# Interface variants of a minibinder against an Acidobacteriota RNA-binding protein

The target is an RNA-binding protein from an Acidobacteriota bacterium, and the sequence used here may represent one domain of it. The binding site spans a face of its β-sheet and the adjoining loops, where exposed aromatic side chains lie among polar and basic ones. All effects on binding described here, like the structures, come from computational prediction and not from laboratory measurement.

Target sequence: MTKLFIGNIPHASADTELQEWVESQGFQVESAQIIRDRSTGQSRGFGFVVLNEEWKLKDAINALNGQRMGGRVLTVNEALPQTPRSDGRAQRPSEPRDRRP

Starting binder sequence: SIAELERRFRGALGSADRLNDAVSKISAAANAVIEQPRIDKRRLRRLTDLMGDALTTFMRVAGDDADLQSAVAFNRQIRRKHLAVLAQ

In silico complex, binder last:
Amino acid sequence: MTKLFIGNIPHASADTELQEWVESQGFQVESAQIIRDRSTGQSRGFGFVVLNEEWKLKDAINALNGQRMGGRVLTVNEALPQTPRSDGRAQRPSEPRDRRP
Amino acid sequence: SIAELERRFRGALGSADRLNDAVSKISAAANAVIEQPRIDKRRLRRLTDLMGDALTTFMRVAGDDADLQSAVAFNRQIRRKHLAVLAQ
């Protein structure tokens, strides 16, 4: 649950380019996803990156924030939890033995 | 320039995607100010004020779009960090 939010991404960028860029800075990426308009497919100019090494989140923010990708200065910080209208985060698996009954 | 950023924001008032782009550019410009060895607080203040106006509009136009609301929340947190720098 340790996601980076990355803003101001060049609109022509692909998910793989974002992943490769983050990896080029020294951080192992589990996944990278640029958010796109569902109807047009156009990039919305921001995305999320999940790091393999969750404990490196602060290091990644400090190293990546303000760096250039494709001529644009990226904004990088920890992604904030979404607040879904349907209270969706409360629908975690209802496993009684998940952690503790 | 700040005038160009304001013009972009004002030209985006009917479009959530354009507002998101405008907000992103303002945020990046403010980050660039903070990265300087000597922080131009007057410039940062102007960018932060413009960001506040832009975020208010963006939040309203983004409506129930969860992805856009994530961008709103993110940029609000960034603005809070910029305000902290101004307060020293």

The 88-residue binder meets the target with helix 2, helix 4 and the loop leading into helix 4. Each mutant is built on and compared with the reference, meaning the best design up to that point, initially the starting binder.

## Helix 2 and the polar rim

D17L scores below the starting design. In helix 2 of the binder, D17 forms a salt bridge with target R44 while lying near the like-charged target D37. Leucine removes both the attraction and the repulsion, and the mutant cannot be placed reliably on the target. The salt bridge may matter more than the repulsion, although no dependable structure supports this reading.

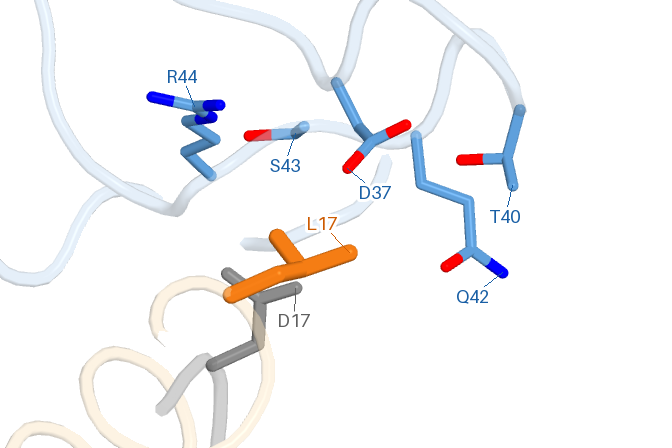
Binder mutation D17L beside target D37, T40, Q42, S43 and R44, with the old side chain in gray, the new one in orange and target residues in blue. Here and below, any dashes link polar atoms that lie close in one sampled model; some don't hold up in repeat predictions, and the text doesn't count them.

The double mutant S24R/D65Q is a poorer predicted binder than the reference. Binder S24, in helix 2, originally rests against target N8, and the loop residue D65 pairs with target R44. The mutant's binding geometry is uncertain. Adding a positive charge and removing a negative one may be unfavorable at an arginine-rich site, but this comparison does not separate the two mutations.

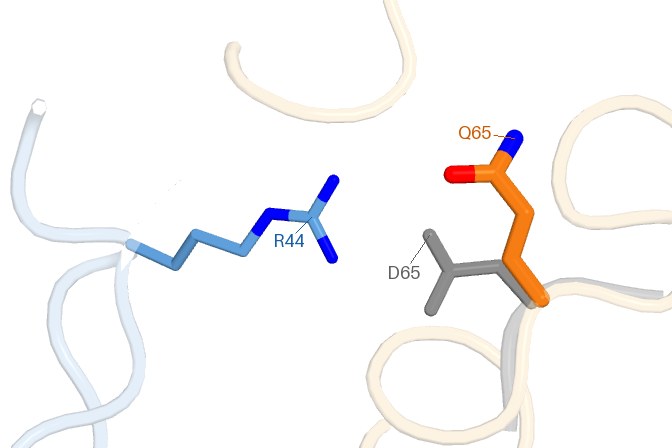
D65Q near target R44, with the mutant superimposed on the reference pose.

A28V scores far above the reference and is carried forward. The helix 2 alanine only grazes target N8, V73 and T75, whereas valine packs against N8 and V73. Its two additional methyl groups probably fill space that alanine leaves open, improving the fit without bringing a charge into the interface.

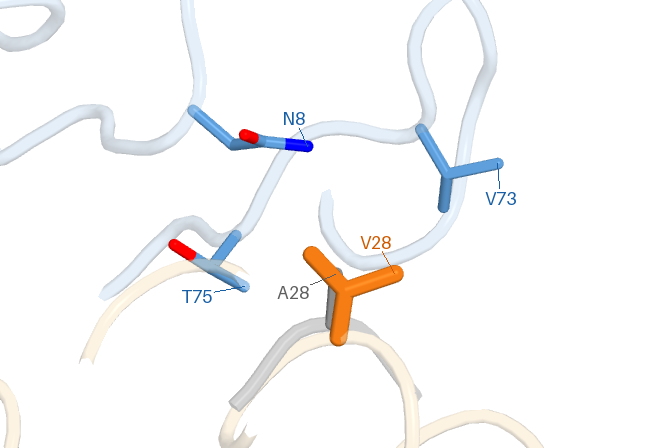
A28V with target N8, V73 and T75.

Combining K25Q with S70L gives a better predicted binder, and K25Q/S70L joins A28V in the reference. Binder K25 lies close to target R72, a likely repulsion, while glutamine is neutral and makes no persistent contact here. In helix 4, S70 only brushes target F5, F48 and Q82, whereas leucine settles against F46. Charge relief and added hydrophobic contact are both plausible contributions, and neither is isolated. The binder also shifts: its D17 leaves target D37 and R44 for R72, and its N20 moves a hydrogen bond from the backbone of target R44 to that of G45.

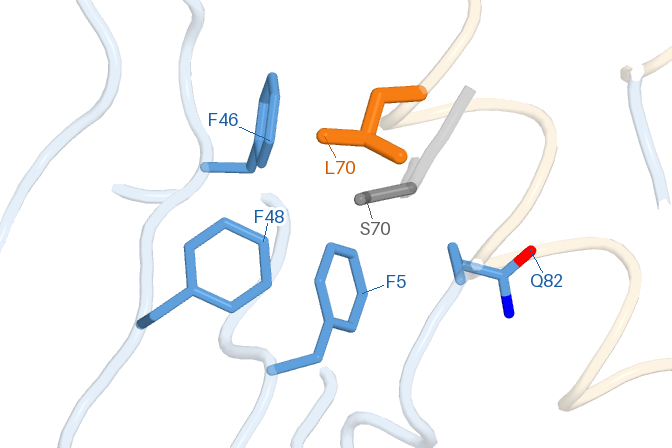
S70L with target F5, F46, F48 and Q82.

E35R scores about level with the reference and is not retained. The helix 2 glutamate has no stable partner on the target, and arginine makes only marginal contact with target N62. Tolerance of a full charge reversal suggests that this position lies at the periphery of the interface.

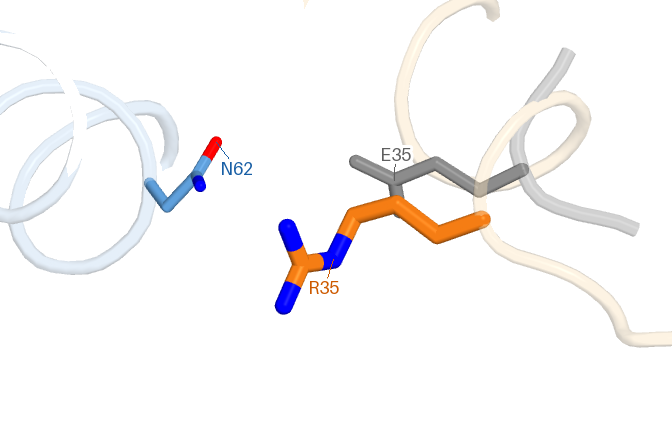
E35R near target N62.

With S24L, the binder scores below the reference. Serine sits against target N8, but leucine contacts target G7 instead, and the pose changes so that binder D17 and N20 return to target R44. Position 24 may have little room for a larger side chain, an inference also compatible with the earlier double mutant containing S24R.

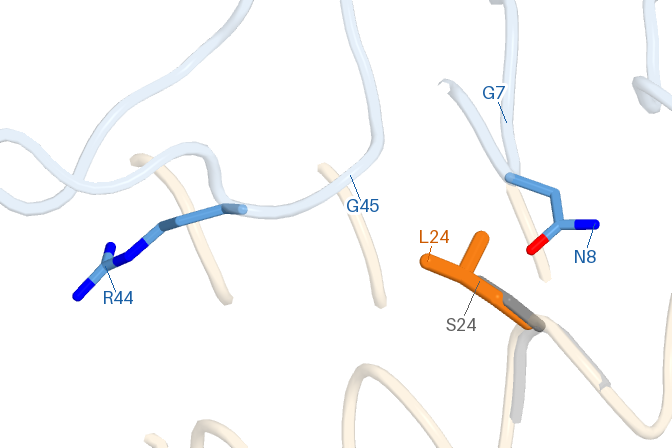
S24L with target G7, N8, R44 and G45, with the reference binder superimposed on the new pose.

## The start of helix 4 and its preceding loop

D67W is a far poorer predicted binder. In the reference, D67 of helix 4 lies against target I35, R44 and F46 and forms a salt bridge with R44. Tryptophan keeps these neighbors and also reaches target F48 and P84, but it cannot form the salt bridge, and binder L70 moves from target F46 to F5 and P84. The broader contact apparently fails to compensate for the lost charge and rearranged packing.

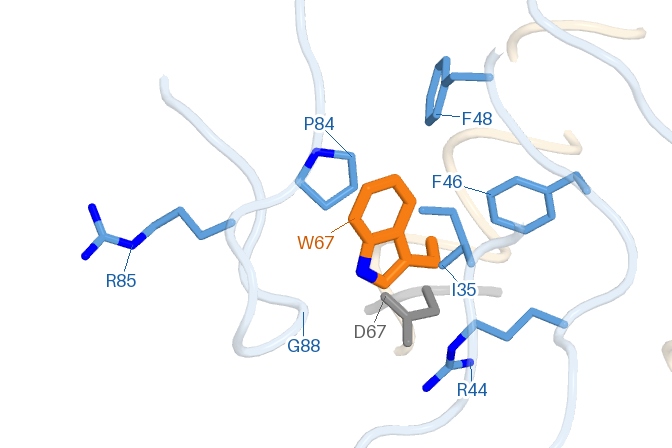
D67W among target residues including I35, R44, F46, F48 and P84.

On its own, D65Q scores below the reference. The salt bridge from this binder loop to target R44 becomes a hydrogen bond. As the pose shifts, binder D17 loses target R72 and approaches the like-charged target D37. Either the weaker pairing or this repulsion could contribute to the decline.

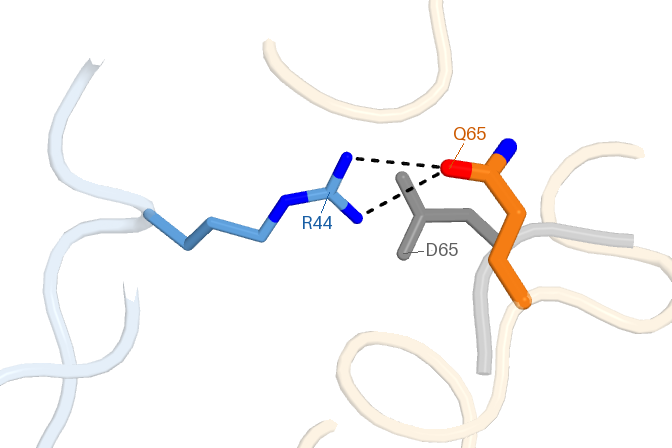
D65Q beside target R44.

The D67M mutant scores far below the reference. Methionine retains contact with target I35 but gives up the packing against R44 and F46, along with the salt bridge. Because a flexible side chain also fares badly, the bulk of tryptophan is unlikely to be the whole explanation at position 67.

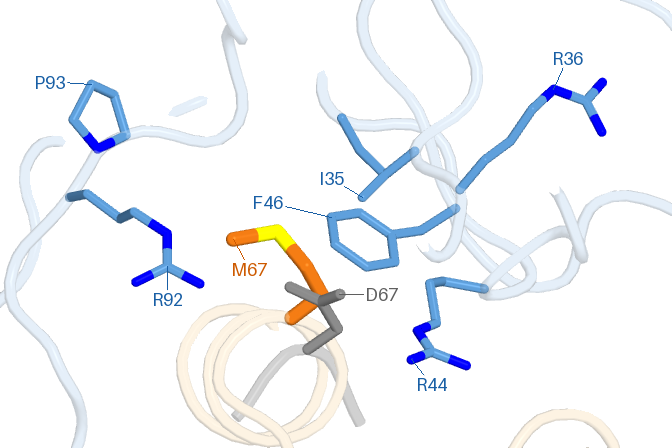
D67M among target residues including I35, R36, R44 and F46.

D67L/L70K yields a much poorer predicted binder. Leucine at position 67 touches only target I35, while lysine at position 70 contacts target Q82 in place of F46, and the binder shifts. The pair removes an acid, adds a positive charge near a basic surface and withdraws packing from an aromatic ring. Each could be costly, but their shares are unresolved.

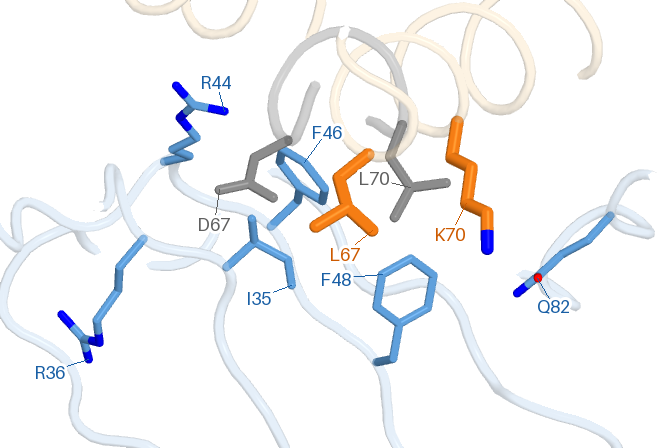
D67L/L70K with target I35, R36, R44, F46, F48 and Q82.

For D67E, predicted binding is essentially unchanged, so aspartate stays. Glutamate preserves the contact with target I35 and the salt bridge to R44, although the pose moves and the packing against R44 and F46 is lost. Set beside the tryptophan and methionine mutants, this suggests that negative charge matters more than exact shape at position 67.

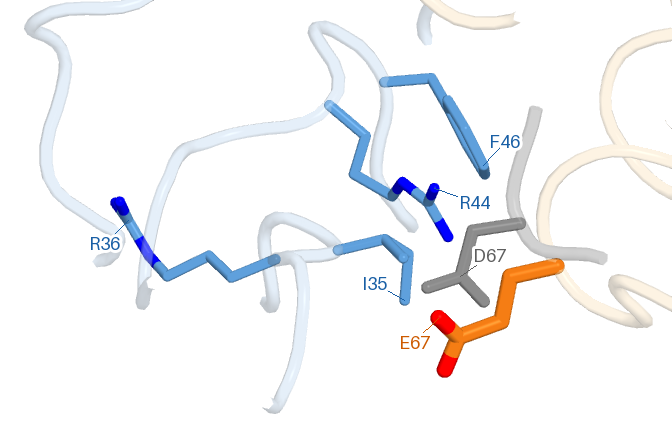
D67E with target I35, R36, R44 and F46.

## The aromatic face of the sheet and its borders

F74I scores far below the reference. Binder F74, in helix 4, lies against target F5, F48, A79 and Q82, and with isoleucine no reliable bound arrangement emerges. Hydrophobicity alone seems insufficient here. A shorter, β-branched side chain probably cannot reproduce the broad contact that a flat ring makes with two target phenylalanines.

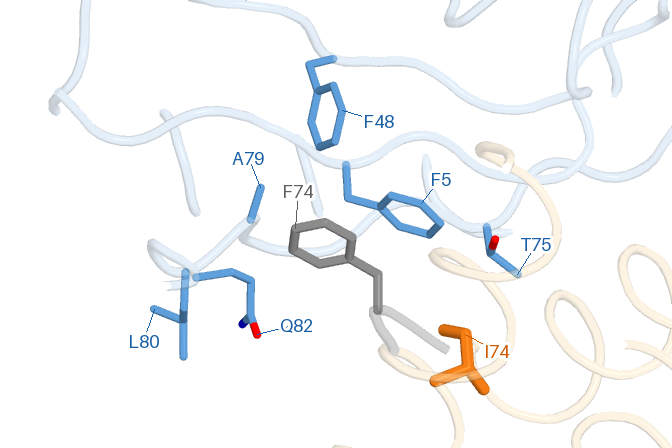
F74I with target F5, F48, T75, A79, L80 and Q82, with the mutant superimposed on the reference pose.

L70V scores on a par with the reference, which keeps leucine. Where leucine packs against target F46, valine only skims F46 and F48. The pose shifts, with binder D17 and N20 engaging target R44 and binder Q25 hydrogen bonding to target N8. Either these contacts offset the loss or close packing at position 70 contributes little.

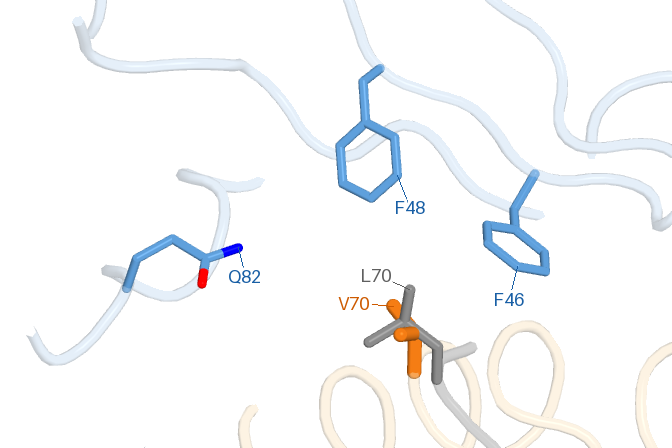
L70V with target F46, F48 and Q82.

D65S is neither a better nor a poorer predicted binder and is not adopted. Serine scarcely reaches target R44, so the loop's salt bridge is evidently dispensable. In the shifted pose, binder D17 pairs with R44 instead. That replacement is absent in the single mutant D65Q, which may explain why two neutral side chains fare differently.

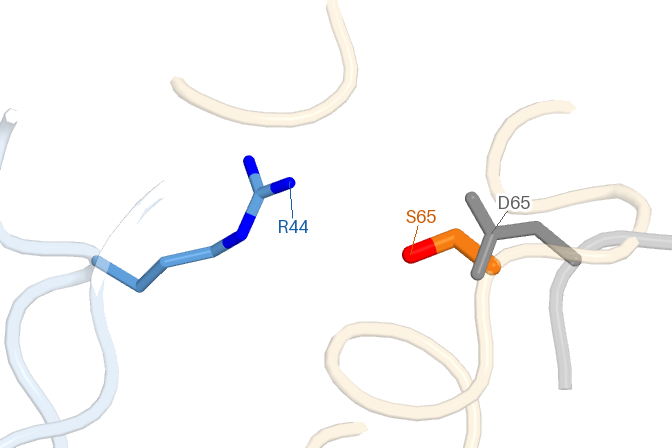
D65S near target R44, with the reference binder superimposed on the new pose.

Introducing L70F makes the design a far poorer predicted binder. Leucine contacts target F46, but the phenylalanine mutant has no well-defined position on the target, so contacts cannot explain the result. Given that valine is tolerated, a rigid ring may simply be too large for this space, even with aromatic neighbors.

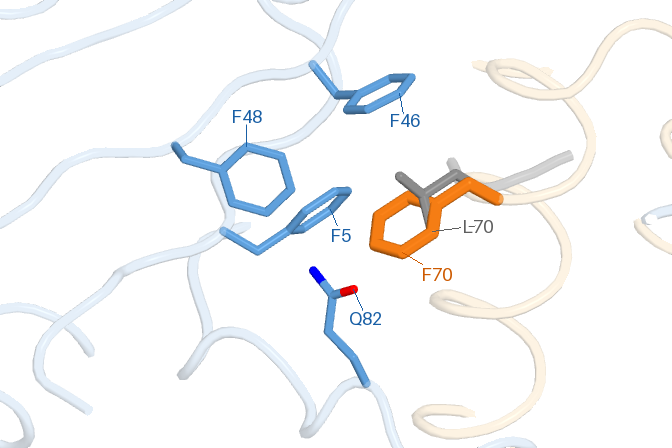
L70F with target F5, F46, F48 and Q82.

K81Y scores far below the reference. Binder K81, toward the end of helix 4, donates a hydrogen bond to target N77, and the mutant's placement is too uncertain to assign new contacts. Tyrosine can also form hydrogen bonds, so the important property may be the flexible reach of lysine or its positive charge.

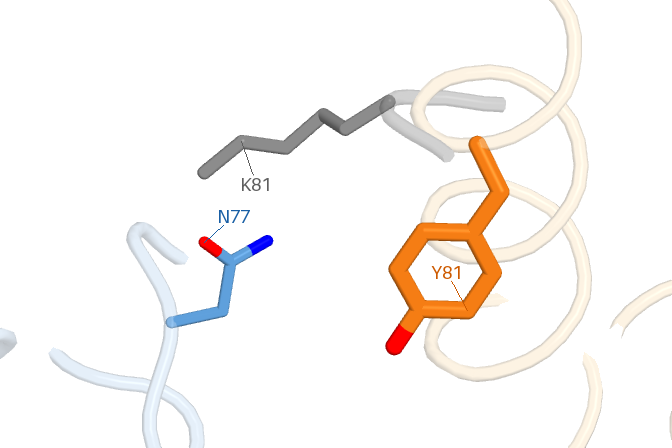
K81Y near target N77, with the mutant superimposed on the reference pose.

L68W is a far better predicted binder and becomes the reference. Leucine, early in helix 4, contacts only target R44, whereas tryptophan spans R44 and F46. An indole ring can lie against both an arginine and another aromatic ring, which plausibly accounts for the gain. Elsewhere, binder N20 moves its hydrogen bond from the backbone of target G45 to that of R44. Binder V28 and N31 gain contacts with target N8 and N65, respectively, while binder D17 releases target R72.

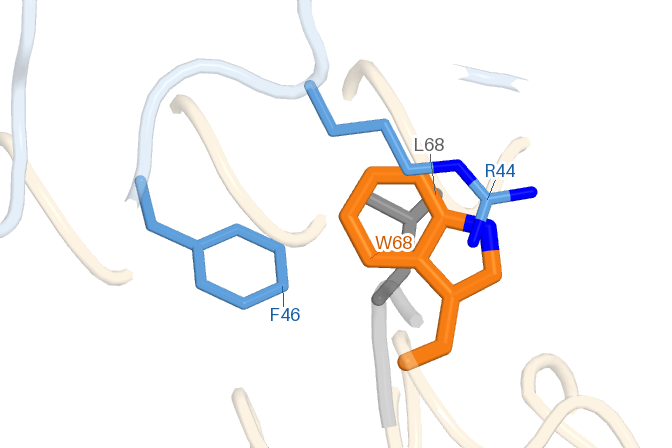
L68W with target R44 and F46.

The Q25E/W68L mutant scores far below this reference. Binder Q25 hydrogen bonds to target N8, while glutamate makes only glancing contact with N8 and R72. Leucine at position 68 keeps target R44 but loses F46, and binder F74 exchanges target F48, A79 and Q82 for N77. Reversing L68W could account for the decline, given its effect alone, so the contribution of Q25E remains unknown.

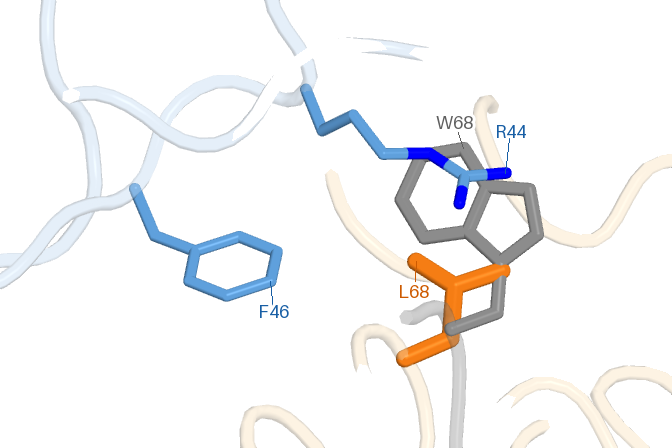
W68L with target R44 and F46.

A71M produces a much poorer predicted binder. Both alanine and methionine at this helix 4 position pack against target F46, so the contacts offer no direct explanation. One possibility is that alanine lets the helix approach the sheet closely, whereas a longer side chain crowds it.

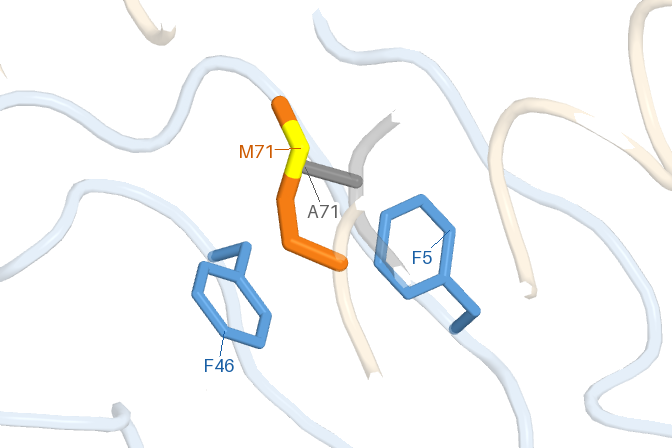
A71M with target F5 and F46.

## The interface as a whole

The best design in the series is A28V/K25Q/S70L/L68W. It scores far above the starting binder, and its interface is predicted with confidence.

Final binder sequence: SIAELERRFRGALGSADRLNDAVSQISVAANAVIEQPRIDKRRLRRLTDLMGDALTTFMRVAGDDADWQLAVAFNRQIRRKHLAVLAQ

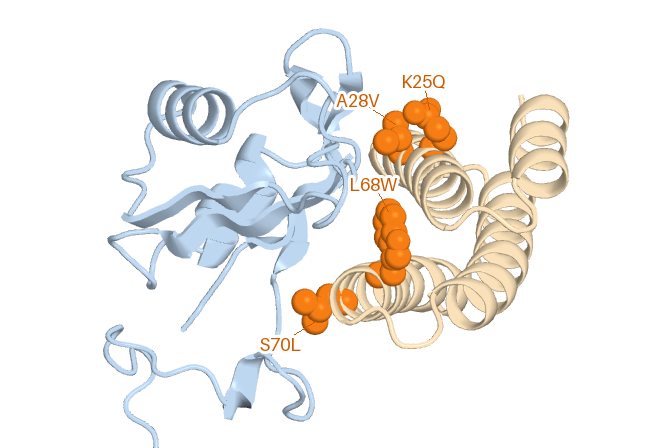
The final complex, with the target in pale blue, the binder in pale orange and the side chains that differ from the start as orange spheres.

The predictions favor a binder whose helix 4 covers target F5, F46 and F48 with side chains of closely matched size. Tryptophan suits position 68, against target R44 and F46, and phenylalanine suits position 74, against target F5 and F48. Between them, alanine is preferred to methionine at 71, and leucine or valine serves at 70. The final model places binder L70 against target F48.

Along helix 2, the predictions favor valine at 28 against target N8 and V73, and a small residue such as serine at 24. Neutral glutamine fits at 25, although its benefit is seen only together with S70L. Binder N20, D21 and N31 make polar contacts with target R44, R72 and N65, respectively, but their importance is untested.

Around this core, predicted binding is best with an acid at 67, even though the final model shows D67 only packing against target I35. Lysine is favored at 81, where it meets target N77 and E78, while position 65 accepts aspartate or serine more readily than glutamine. The changes to avoid, according to these predictions, are hydrophobic replacements for the acids at 17 and 67, added bulk at 24 or 71, aromatic rings at 70 or 81, and loss of the rings at 68 and 74.